Designing an antibody Fv against a Bacteroidales DNA alkylation repair enzyme

The target is a DNA alkylation repair enzyme from a Bacteroidales bacterium: MTNWAVCDTFCNHTMGAFLKSYPDYISRLYDWCSSPNKWIRRASAVSLIVPAREGLFLEESFKIAGLLLEDKEDLVQKGYGWLLKVSSHSHQEEVFNFVMERRGKMPRTALRYAIEKMPRELRSKAMEKIQ

The starting binder is an antibody Fv: VH: DVQLQESGPGLVKPSQSLSLTCTVTGYSKTSSRNWNWIRQFPGNKLEWMGYIESKGLTLYNPSLKSRISITRDTSKNQFFLQLNSVTTEDTATYYCAITYFRKAYWGQGTLVTVSA VL: DIVLTQSPTIMSVSPGEKVTLTCSASSSIKTLFVYWYQQKPGSSPKVWIYSASNLASGVPARFSGSGSGTSYSLTISSMEAEDAASYFCLQDQSAPRTFGGGTKLELK

A model of the two together, with the target as the first chain:
């Protein structure tokens, strides 16, 4: 298996279903956030996408994003940015507040992903330069 | 100014069920947070009992898993604790709390004594 | 379960003394998930320090937190009367969330 799009889809659905049934195991994802392997760090965020789309595990999603916040790898930034975007479908205000508190340290790539589906006024506020 | 208030019987007999209500006021967006029950035993020790989140998913302390139920009535901004088959070792001050990442809002607590 | 151990159970300290409270964990915890709570008699616990080292709003600057892995501490640079309270560490990394047994800090 060498196609990351296929791996993301498989891990997303399989891990998502497992974690909904056994939420105790979400803490294992926190260990993945420290992996030297950038694909494993990305997987820590992507594993929550399916439950997050259903509005589940917001606090755990914020914990993952917090651990990955300053990750230098583009694919990791996109991974947790995608998780925050999906979470904003059910929890727009909470995700906006999360972003606003952390935008001084959050990479622009992740920030743009997280706010992509928000109304223009919220996106503009999140993108303002920090004085 | 979020406020939480626990209510329910202060005295429960052994083998019966303990039932408490937490009423939340001053908080308009409660559906996105974890709604917890925590208890503090005589001797000061704190124990997290479990939570319910906005979609009704619960997570319980394994030590209580067979006896605990947490439920929510979002229309009334209330959530509930039921602890079955209590013993005198369940005597404690019971707190409800809403937690969000770095913050927590706690009720003032209610003492429940389990005694014959 | 991650067990948090705080000792001593009670500590008496004179005004102006430096205080260090300790919290040992049975397994490694990321600092993001370590909290300290302060509780005064008759009141519910309040978040005092979050993410191991960040002061909650309104907490005096004489407080600080530090640590990593399995060892965490809360320090008061100079003890004041209003600091007398019980202090609990908490981990929020693994379910169940667990508290330390607490240290009651008294003014001598």
């Amino acid at each position: 298996m060498t196609n990351w799009a296929v791996c993301d889809t498989f891990c997303n659905h399989t891990m998502g279903a497992f974690l909904k049934s056994y939420p105790d195991y979400i803490s294992r994802l926190y260990d993945w956030c420290s992996s030297p392997n950038k694909w494993i760090r990305r997987a820590s965020a992507v594993s929550l996408i399916v439950p997050a789309r259903e509005g589940l595990f917001l606090e755990e999603s914020f914990k993952i994003a917090g651990l990955l916040l300053e990750d230098k790898e583009d694919l990791v930034q996109k991974g947790y940015g995608w998780l925050l975007k999906v979470s904003s479908h059910s929890h727009q205000e909470e995700v906006f507040n999360f972003v606003m508190e952390r935008r001084g340290k959050m990479p622009r790539t992740a920030l743009r992903y997280a706010i992509e589906k928000m109304p223009r006024e919220l996106r503009s506020k999140a993108m303002e330069k920090i004085q | 100014d979020v406020q939480l208030q626990e209510s329910g019987p202060g005295l429960v007999k052994p083998s019966q069920s303990l039932s408490l209500t937490c009423t939340v006021t001053g908080y308009s967006k409660t559906s996105s947070r974890n709604w917890n029950w925590i208890r503090q035993f005589p001797g000061n020790k704190l124990e997290w009992m479990g939570y319910i989140e906005s979609k009704g998913l619960t997570l319980y302390n394994p030590s209580l898993k067979s006896r605990i139920s947490i439920t929510r009535d979002t229309s009334k901004n209330q959530f509930f604790l039921q602890l079955n088959s209590v013993t005198t070792e369940d005597t404690a001050t019971y707190y409800c709390a809403i937690t969000y990442f770095r913050k927590a809002y706690w009720g003032q607590g209610t003492l429940v004594t389990v005694s014959a | 379960d991650i067990v948090l151990t705080q000792s001593p159970t009670i500590m008496s300290v004179s005004p102006g003394e430096k205080v260090t409270l300790t919290c040992s964990a049975s397994s490694s915890i990321k600092t993001l998930f370590v909290y300290w709570y302060q509780q005064k008699p008759g009141s519910s616990p309040k978040v005092w320090i979050y993410s191991a080292s960040n002061l909650a709003s309104g907490v005096p600057a004489r407080f600080s937190g530090s640590g990593s892995g399995t060892s965490y501490s809360l320090t008061i640079s100079s003890m004041e009367a209003e600091d007398a309270a019980s202090y609990f560490c908490l981990q929020d990394q693994s379910a169940p969330r667990t508290f330390g047994g607490g240290t009651k800090l008294e003014l001598k």

The site is mostly helical. It mixes nonpolar and aromatic side chains (Tyr30, Phe57, Phe62, Leu67) with charged ones (Glu59, Glu60, Lys63, Glu94). Binder residues carry H: for the heavy chain or L: for the light chain, and target residues have no prefix. Numbering runs sequentially along each chain and follows no antibody scheme.

All structures here are computed models, and the binding outcomes are predicted from them, not measured. Each design is built on and compared with the best so far, called the working design.

1. How would L:p.Gln93Asn, at a CDR-L3 glutamine that only grazes Ser27 and Tyr30, change the interaction? It is predicted to make little difference, and the working design stays. The shorter amide skims the same residues, suggesting that length matters little here. Elsewhere, a salt bridge appears between L:Arg97 and Glu59 without evident benefit.

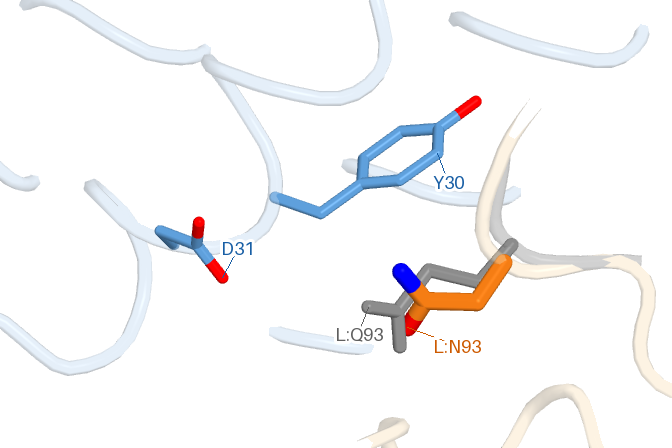
L:p.Gln93Asn near Tyr30 and Asp31, with the old side chain gray, the new one orange and target residues blue. Each close-up shows one of several predicted models, with close polar atoms joined by dashes; a bond that most other predictions lack is treated as absent in the text.

2. Should H:p.Asn34Ser + L:p.Phe33Glu go into affinity maturation, given that the CDR-H1 asparagine hydrogen-bonds to Glu59 and the CDR-L1 phenylalanine rests against Tyr30, Lys63 and Leu67? No; predicted binding is far weaker. The variant cannot be placed reliably on the target, so its contacts are unknown. A carboxylate is probably costly on that largely nonpolar patch, and serine may be too short to reach Glu59, but the two effects cannot be separated.

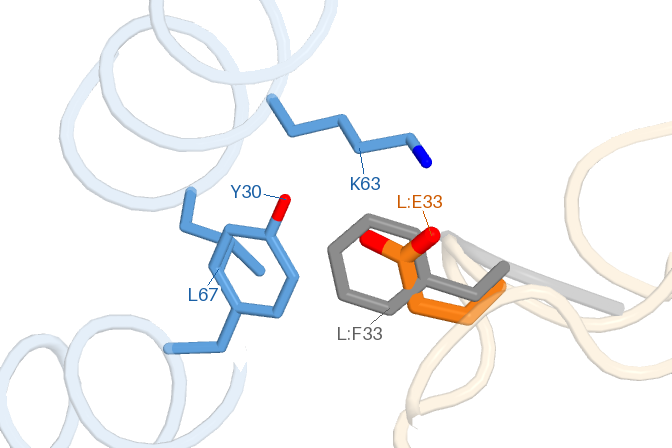
L:p.Phe33Glu laid onto the earlier design's pose, with Tyr30, Lys63 and Leu67.

3. What would you expect from H:p.Leu59Ile, which alters a CDR-H2 leucine lying against Asp24? Expect roughly unchanged binding, so leucine stays. Isoleucine leans on neighboring Pro23 instead, apparently exchanging one modest contact for another of similar worth.

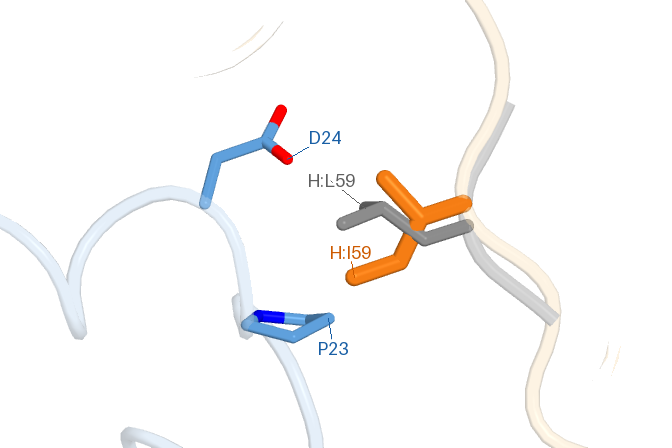
H:p.Leu59Ile beside Pro23 and Asp24.

4. In CDR-L3, L:Asp92 makes a salt bridge and a backbone hydrogen bond with Lys63, while sitting near the like charge of Glu59. How does L:p.Asp92Thr compare with the working design? Its predicted affinity falls far short, and no dependable bound arrangement emerges. Neutral threonine cannot form the salt bridge, which seems to matter much more than any relief from repulsion by Glu59.

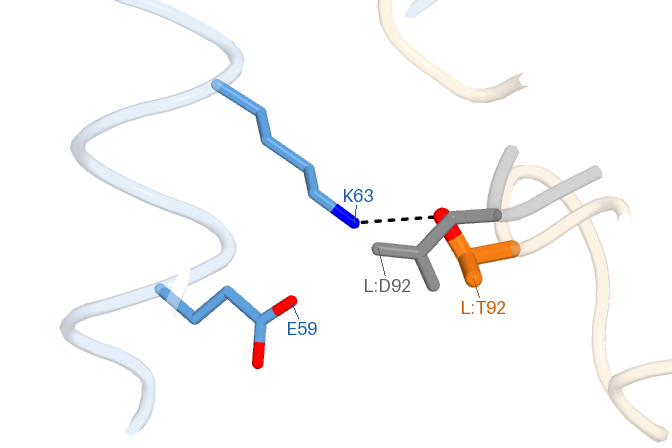
L:p.Asp92Thr with Glu59 and Lys63.

5. Does L:p.Ser94Thr, at a CDR-L3 serine in faint contact with Ser27, help, hurt or do neither? It is neutral in the prediction and is not kept. Threonine finds no lasting partner on the target, so its extra methyl group probably has nothing to contribute.

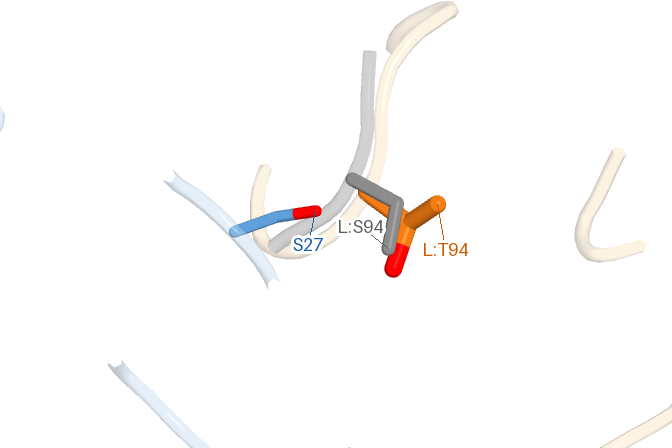
L:p.Ser94Thr near Ser27.

6. Consider L:p.Phe33Leu, which replaces the CDR-L1 ring touching Tyr30, Lys63 and Leu67. Does it raise, lower or preserve binding? It raises predicted binding and enters the working design. Leucine keeps Tyr30 and Lys63 but gives up Leu67. A smaller, still nonpolar side chain may fit more comfortably, though the contacts alone do not explain the gain. The bridge from L:Arg97 to Glu59 forms too, but it also appears in designs 1, 3 and 5, which bring no improvement.

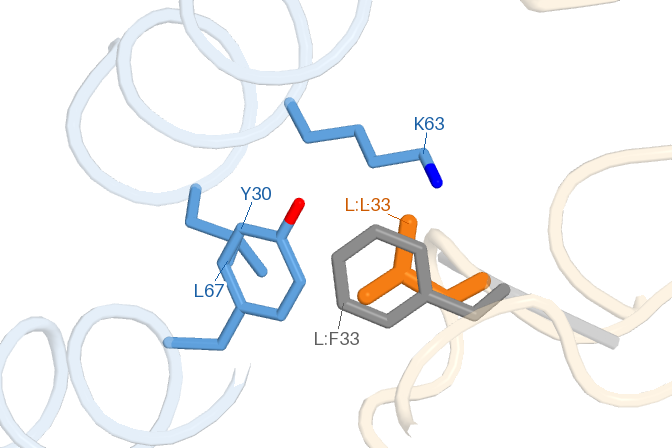
L:p.Phe33Leu among Tyr30, Lys63 and Leu67.

7. How would H:p.Glu53Gln change the interaction, when this CDR-H2 glutamate scarcely reaches Gly55 and Leu56? It would strengthen it, according to the model, and it is carried forward. Glutamine lies against Phe57 and hydrogen-bonds to its backbone. The amide can donate a hydrogen bond and brings no negative charge toward an acidic stretch of the target, which likely explains the gain. H:Ser54 also bonds to the Gly55 backbone, H:Leu57 meets Leu56 and H:Arg102 meets Glu101, while the L:Arg97 bridge and the packing of H:Ser32 against Glu94 are lost.

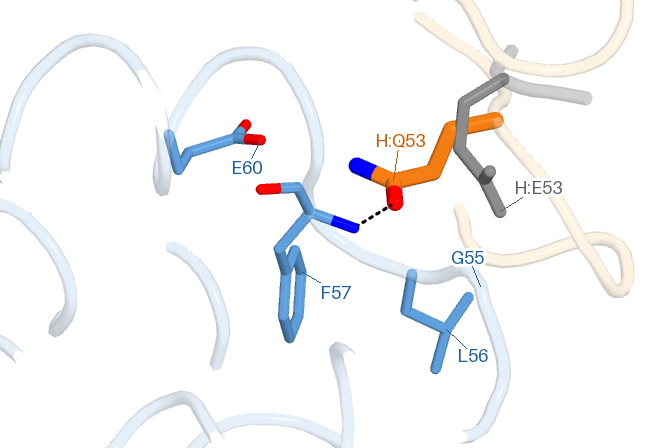
H:p.Glu53Gln with Gly55, Leu56, Phe57 and Glu60.

8. H:Leu59 touches Asp24, and H:Arg102 in CDR-H3 pairs with Glu101 while lying near the target's own Arg102. Should H:p.Leu59Phe + H:p.Arg102Tyr be adopted? No; the pair is predicted to undermine binding severely. Phenylalanine reaches Pro23 and Phe57 as H:Leu57 loses Pro23, and tyrosine hardly engages Glu101 or Arg102. The lost salt bridge, crowding by the ring in CDR-H2, or both may be responsible. A new bridge from H:Arg33 to Glu94 does not compensate.

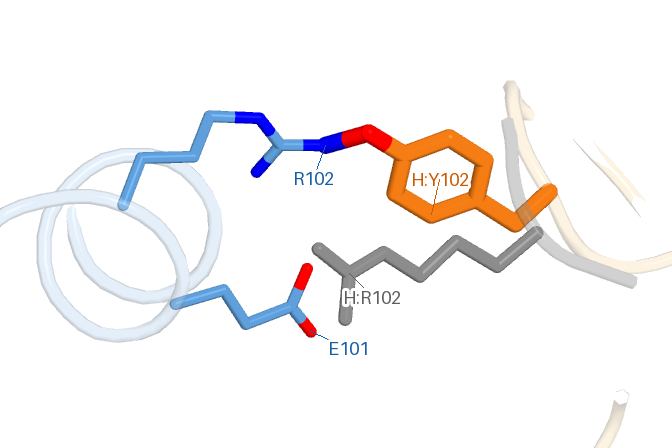
H:p.Arg102Tyr with the target's Glu101 and Arg102.

9. In the working design's CDR-H3, H:Tyr100 only brushes Glu59, and H:Phe101 rests on Lys63 and Arg102. What would you expect from H:p.Tyr100Leu + H:p.Phe101Leu? Expect stronger binding; both join the working design. H:Leu100 nestles against Leu58, Glu59, Phe62 and Glu94. H:Leu101 contacts Glu59, Phe62, Lys63 and Phe98 and adds a backbone hydrogen bond to Glu59. Around them, H:Ser32 bonds to His91, H:Lys103 pairs with Glu101 and the L:Arg97 bridge returns. Branched side chains seem to settle between these helices better than rigid rings, though neither substitution can be credited alone.

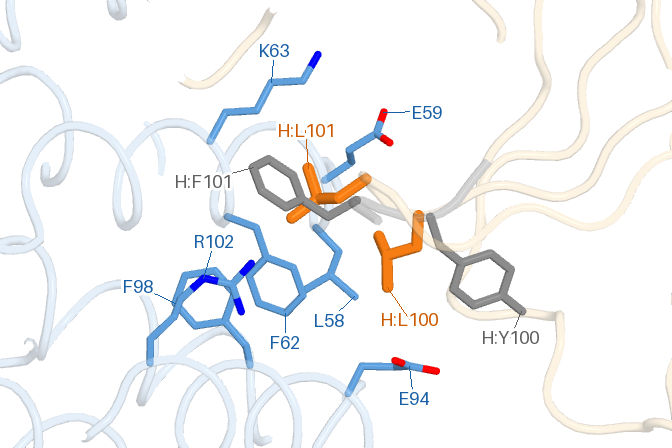
H:p.Tyr100Leu + H:p.Phe101Leu with Leu58, Glu59, Phe62, Lys63, Glu94, Phe98 and Arg102.

10. L:Leu33 sits against Tyr30 and Lys63, and L:Asp92 holds Lys63 by charge and a backbone hydrogen bond. How does L:p.Leu33Arg + L:p.Asp92Leu measure up to the working design? Computed binding is much poorer, and the complex is too uncertain to read contacts from. Together, the substitutions put a positive charge beside Lys63 and remove its acidic partner, which is probably unfavorable. Design 4 suggests that losing the aspartate could be enough.

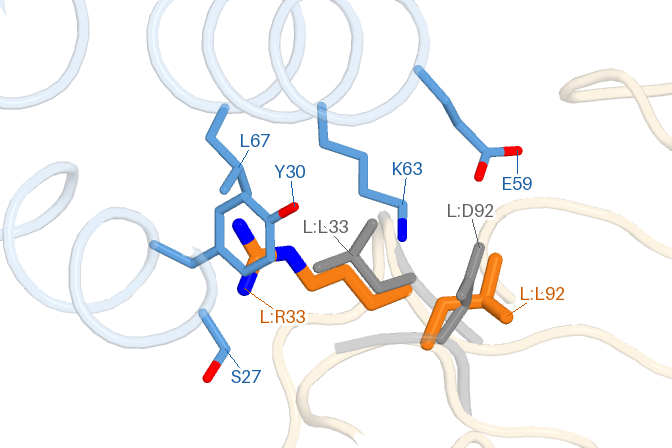
L:p.Leu33Arg + L:p.Asp92Leu laid onto the earlier design's pose, with Ser27, Tyr30, Glu59, Lys63 and Leu67.

11. How would you rate H:p.Thr58Asp, at a CDR-H2 threonine just within reach of Pro23: helpful, harmful or neutral? Neutral, by prediction, so threonine remains. Aspartate makes no stable contact, and its charge is probably tolerated because it stays clear of the target. Nearby, H:Gln53 gains a hydrogen bond to Glu60 and H:Leu57 loses Pro23.

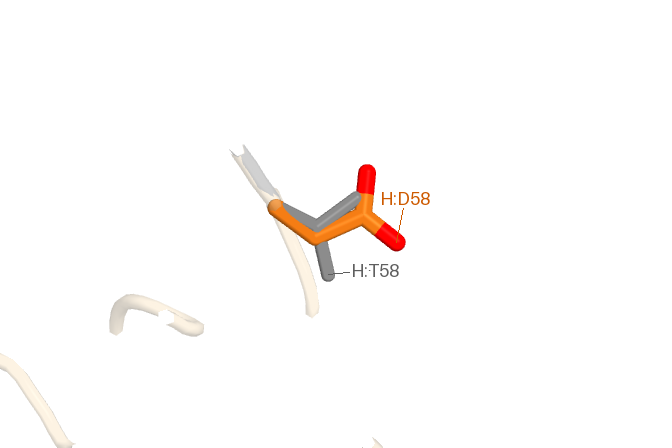
H:p.Thr58Asp, with no target residue close enough to be drawn.

12. Consider H:p.Lys29Asn, at a CDR-H1 lysine that forms a salt bridge with Glu93. Does binding rise, fall or hold? Modelled binding holds, and the working design is unchanged. Asparagine hydrogen-bonds to Glu94, and H:Leu57 picks up Lys20. One polar contact appears to stand in for another at this edge of the site.

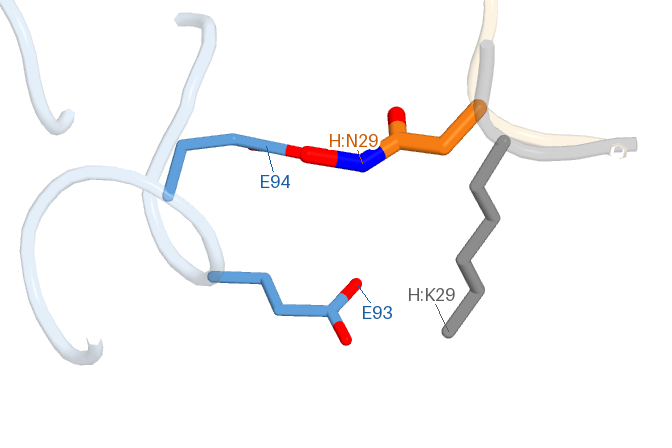
H:p.Lys29Asn beside Glu93 and Glu94.

13. H:Leu59 lies against Pro23 and Asp24, and L:Leu32 in CDR-L1 covers Gly66 and Leu67. How would H:p.Leu59Tyr + L:p.Leu32Lys affect the interaction? It is predicted to weaken it greatly. Tyrosine keeps only Asp24, and lysine finds no steady hold. H:Leu57 comes away from Pro23 and Leu56, and L:Lys30 loses its bond to Ser34, although L:Thr31 gains Tyr30 and Leu67. Lysine likely suits the nonpolar patch poorly, and a ring may again disturb CDR-H2, but neither is tested alone.

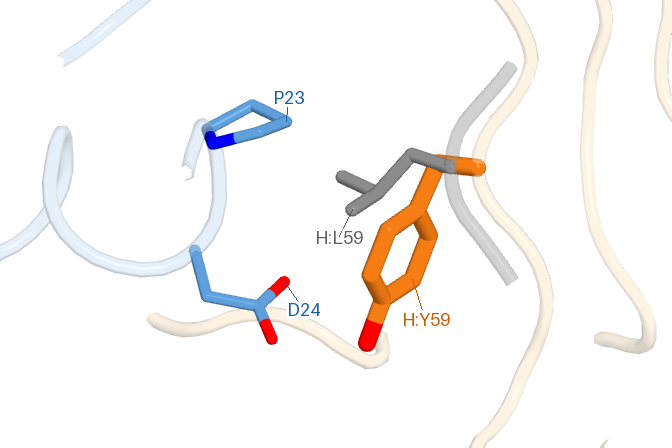
H:p.Leu59Tyr near Pro23 and Asp24.

14. Should H:p.Ser54Tyr be taken up, given that this CDR-H2 serine hydrogen-bonds to the Gly55 backbone? It is optional; predicted binding seems unaffected, and serine stays. The ring spreads over Gly55, Ser90 and His91, and H:Lys55 bonds to the Glu54 backbone. These gains may be offset by the loss of the serine's bond and of CDR-H2 packing against Pro23, Asp24 and Leu56.

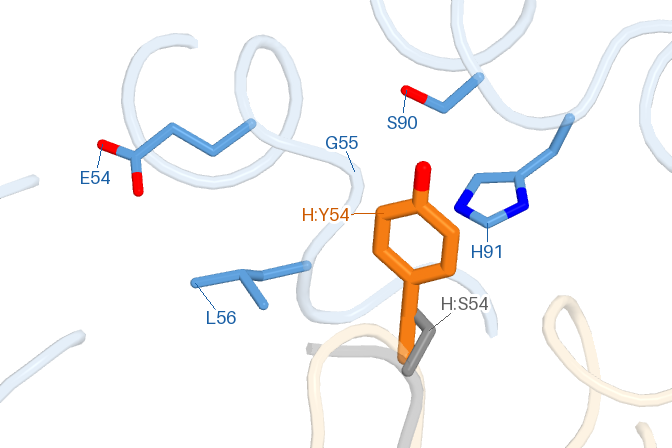
H:p.Ser54Tyr with Glu54, Gly55, Leu56, Ser90 and His91.

15. What would you expect if H:p.Ser54Lys replaced that same serine, bonded to Gly55? Expect about the same binding, so it is not retained. Lysine rests against Gly55 without the hydrogen bond and forms no salt bridge with Glu54, so its charge apparently adds little.

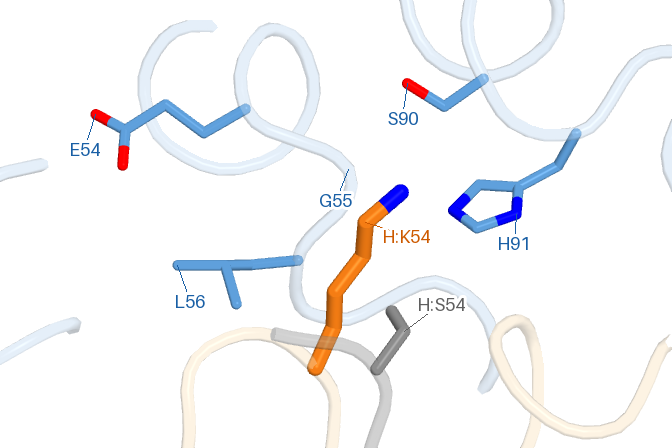
H:p.Ser54Lys with Glu54, Gly55, Leu56, Ser90 and His91.

16. How does H:p.Arg33Asn, at a CDR-H1 arginine paired with Glu94, compare with the working design? It matches it closely in predicted affinity, and arginine stays. Asparagine has no persistent contact with the target, which suggests that this salt bridge is dispensable. Ion pairs open to water often contribute little net energy.

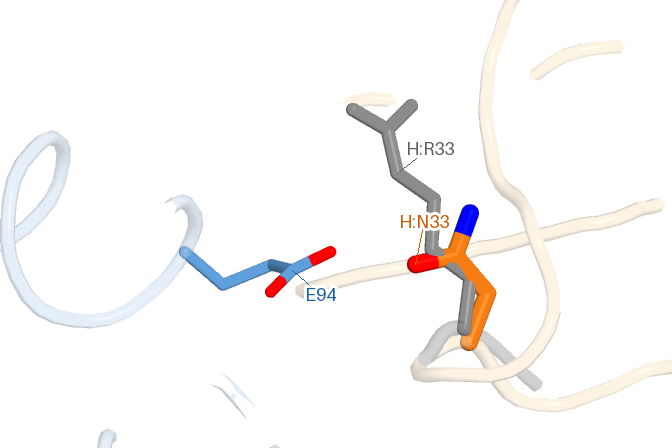
H:p.Arg33Asn near Glu94.

17. H:Ser54 bonds to the Gly55 backbone, and L:Arg97 in CDR-L3 pairs with Glu59 close to the like charge of Lys63. Is H:p.Ser54Arg + L:p.Arg97Lys helpful, harmful or neutral? It is computed to be neutral and is set aside. The new arginine leans on Gly55 and His91, while the lysine only just reaches Glu59. The effects could cancel, but earlier designs suggest that neither lost contact is decisive.

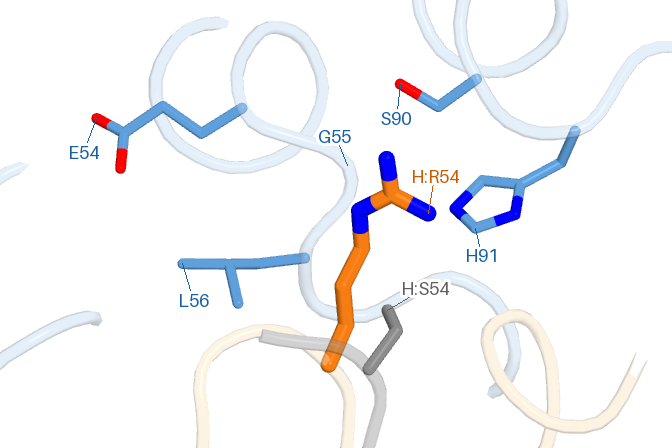
H:p.Ser54Arg with Glu54, Gly55, Leu56, Ser90 and His91.

The best overall is design 9, which carries H:p.Glu53Gln + H:p.Tyr100Leu + H:p.Phe101Leu + L:p.Phe33Leu. Its interface is modelled with confidence, and it is predicted to bind far better than the starting Fv.

Its sequence is: VH: DVQLQESGPGLVKPSQSLSLTCTVTGYSKTSSRNWNWIRQFPGNKLEWMGYIQSKGLTLYNPSLKSRISITRDTSKNQFFLQLNSVTTEDTATYYCAITLLRKAYWGQGTLVTVSA VL: DIVLTQSPTIMSVSPGEKVTLTCSASSSIKTLLVYWYQQKPGSSPKVWIYSASNLASGVPARFSGSGSGTSYSLTISSMEAEDAASYFCLQDQSAPRTFGGGTKLELK

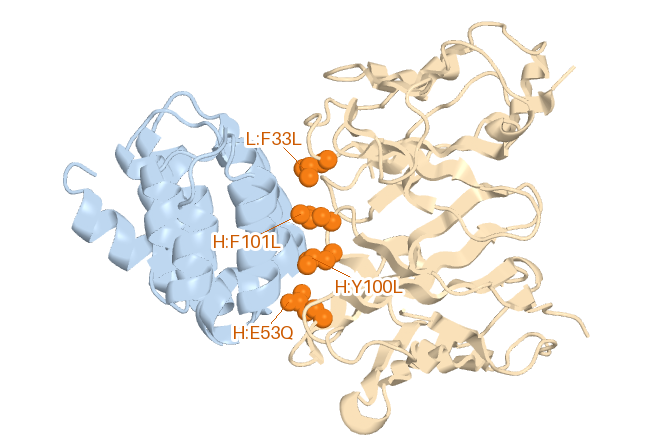
The whole final complex, with the target pale blue, the binder pale orange and the side chains that differ from the start as orange spheres.

What does this target want from a binder? The predictions favor medium-sized nonpolar side chains against its helices: H:Leu100 and H:Leu101 together around Phe62, and L:Leu33 against Tyr30 and Lys63. They also favor a neutral amide, H:Gln53, at the Phe57 backbone and an acid, L:Asp92, facing Lys63. Salt bridges are not equally valuable, since those from H:Lys29 and H:Arg33 can go at little predicted cost. H:Ser54 tolerates much larger side chains, though without benefit.

The predictions argue most directly against removing L:Asp92. Other warnings come only from paired substitutions and are less certain: avoid charges in place of L:Leu32 or L:Leu33, aromatic rings in place of H:Leu59, and the loss of H:Asn34 or H:Arg102, the polar partners of Glu59 and Glu101.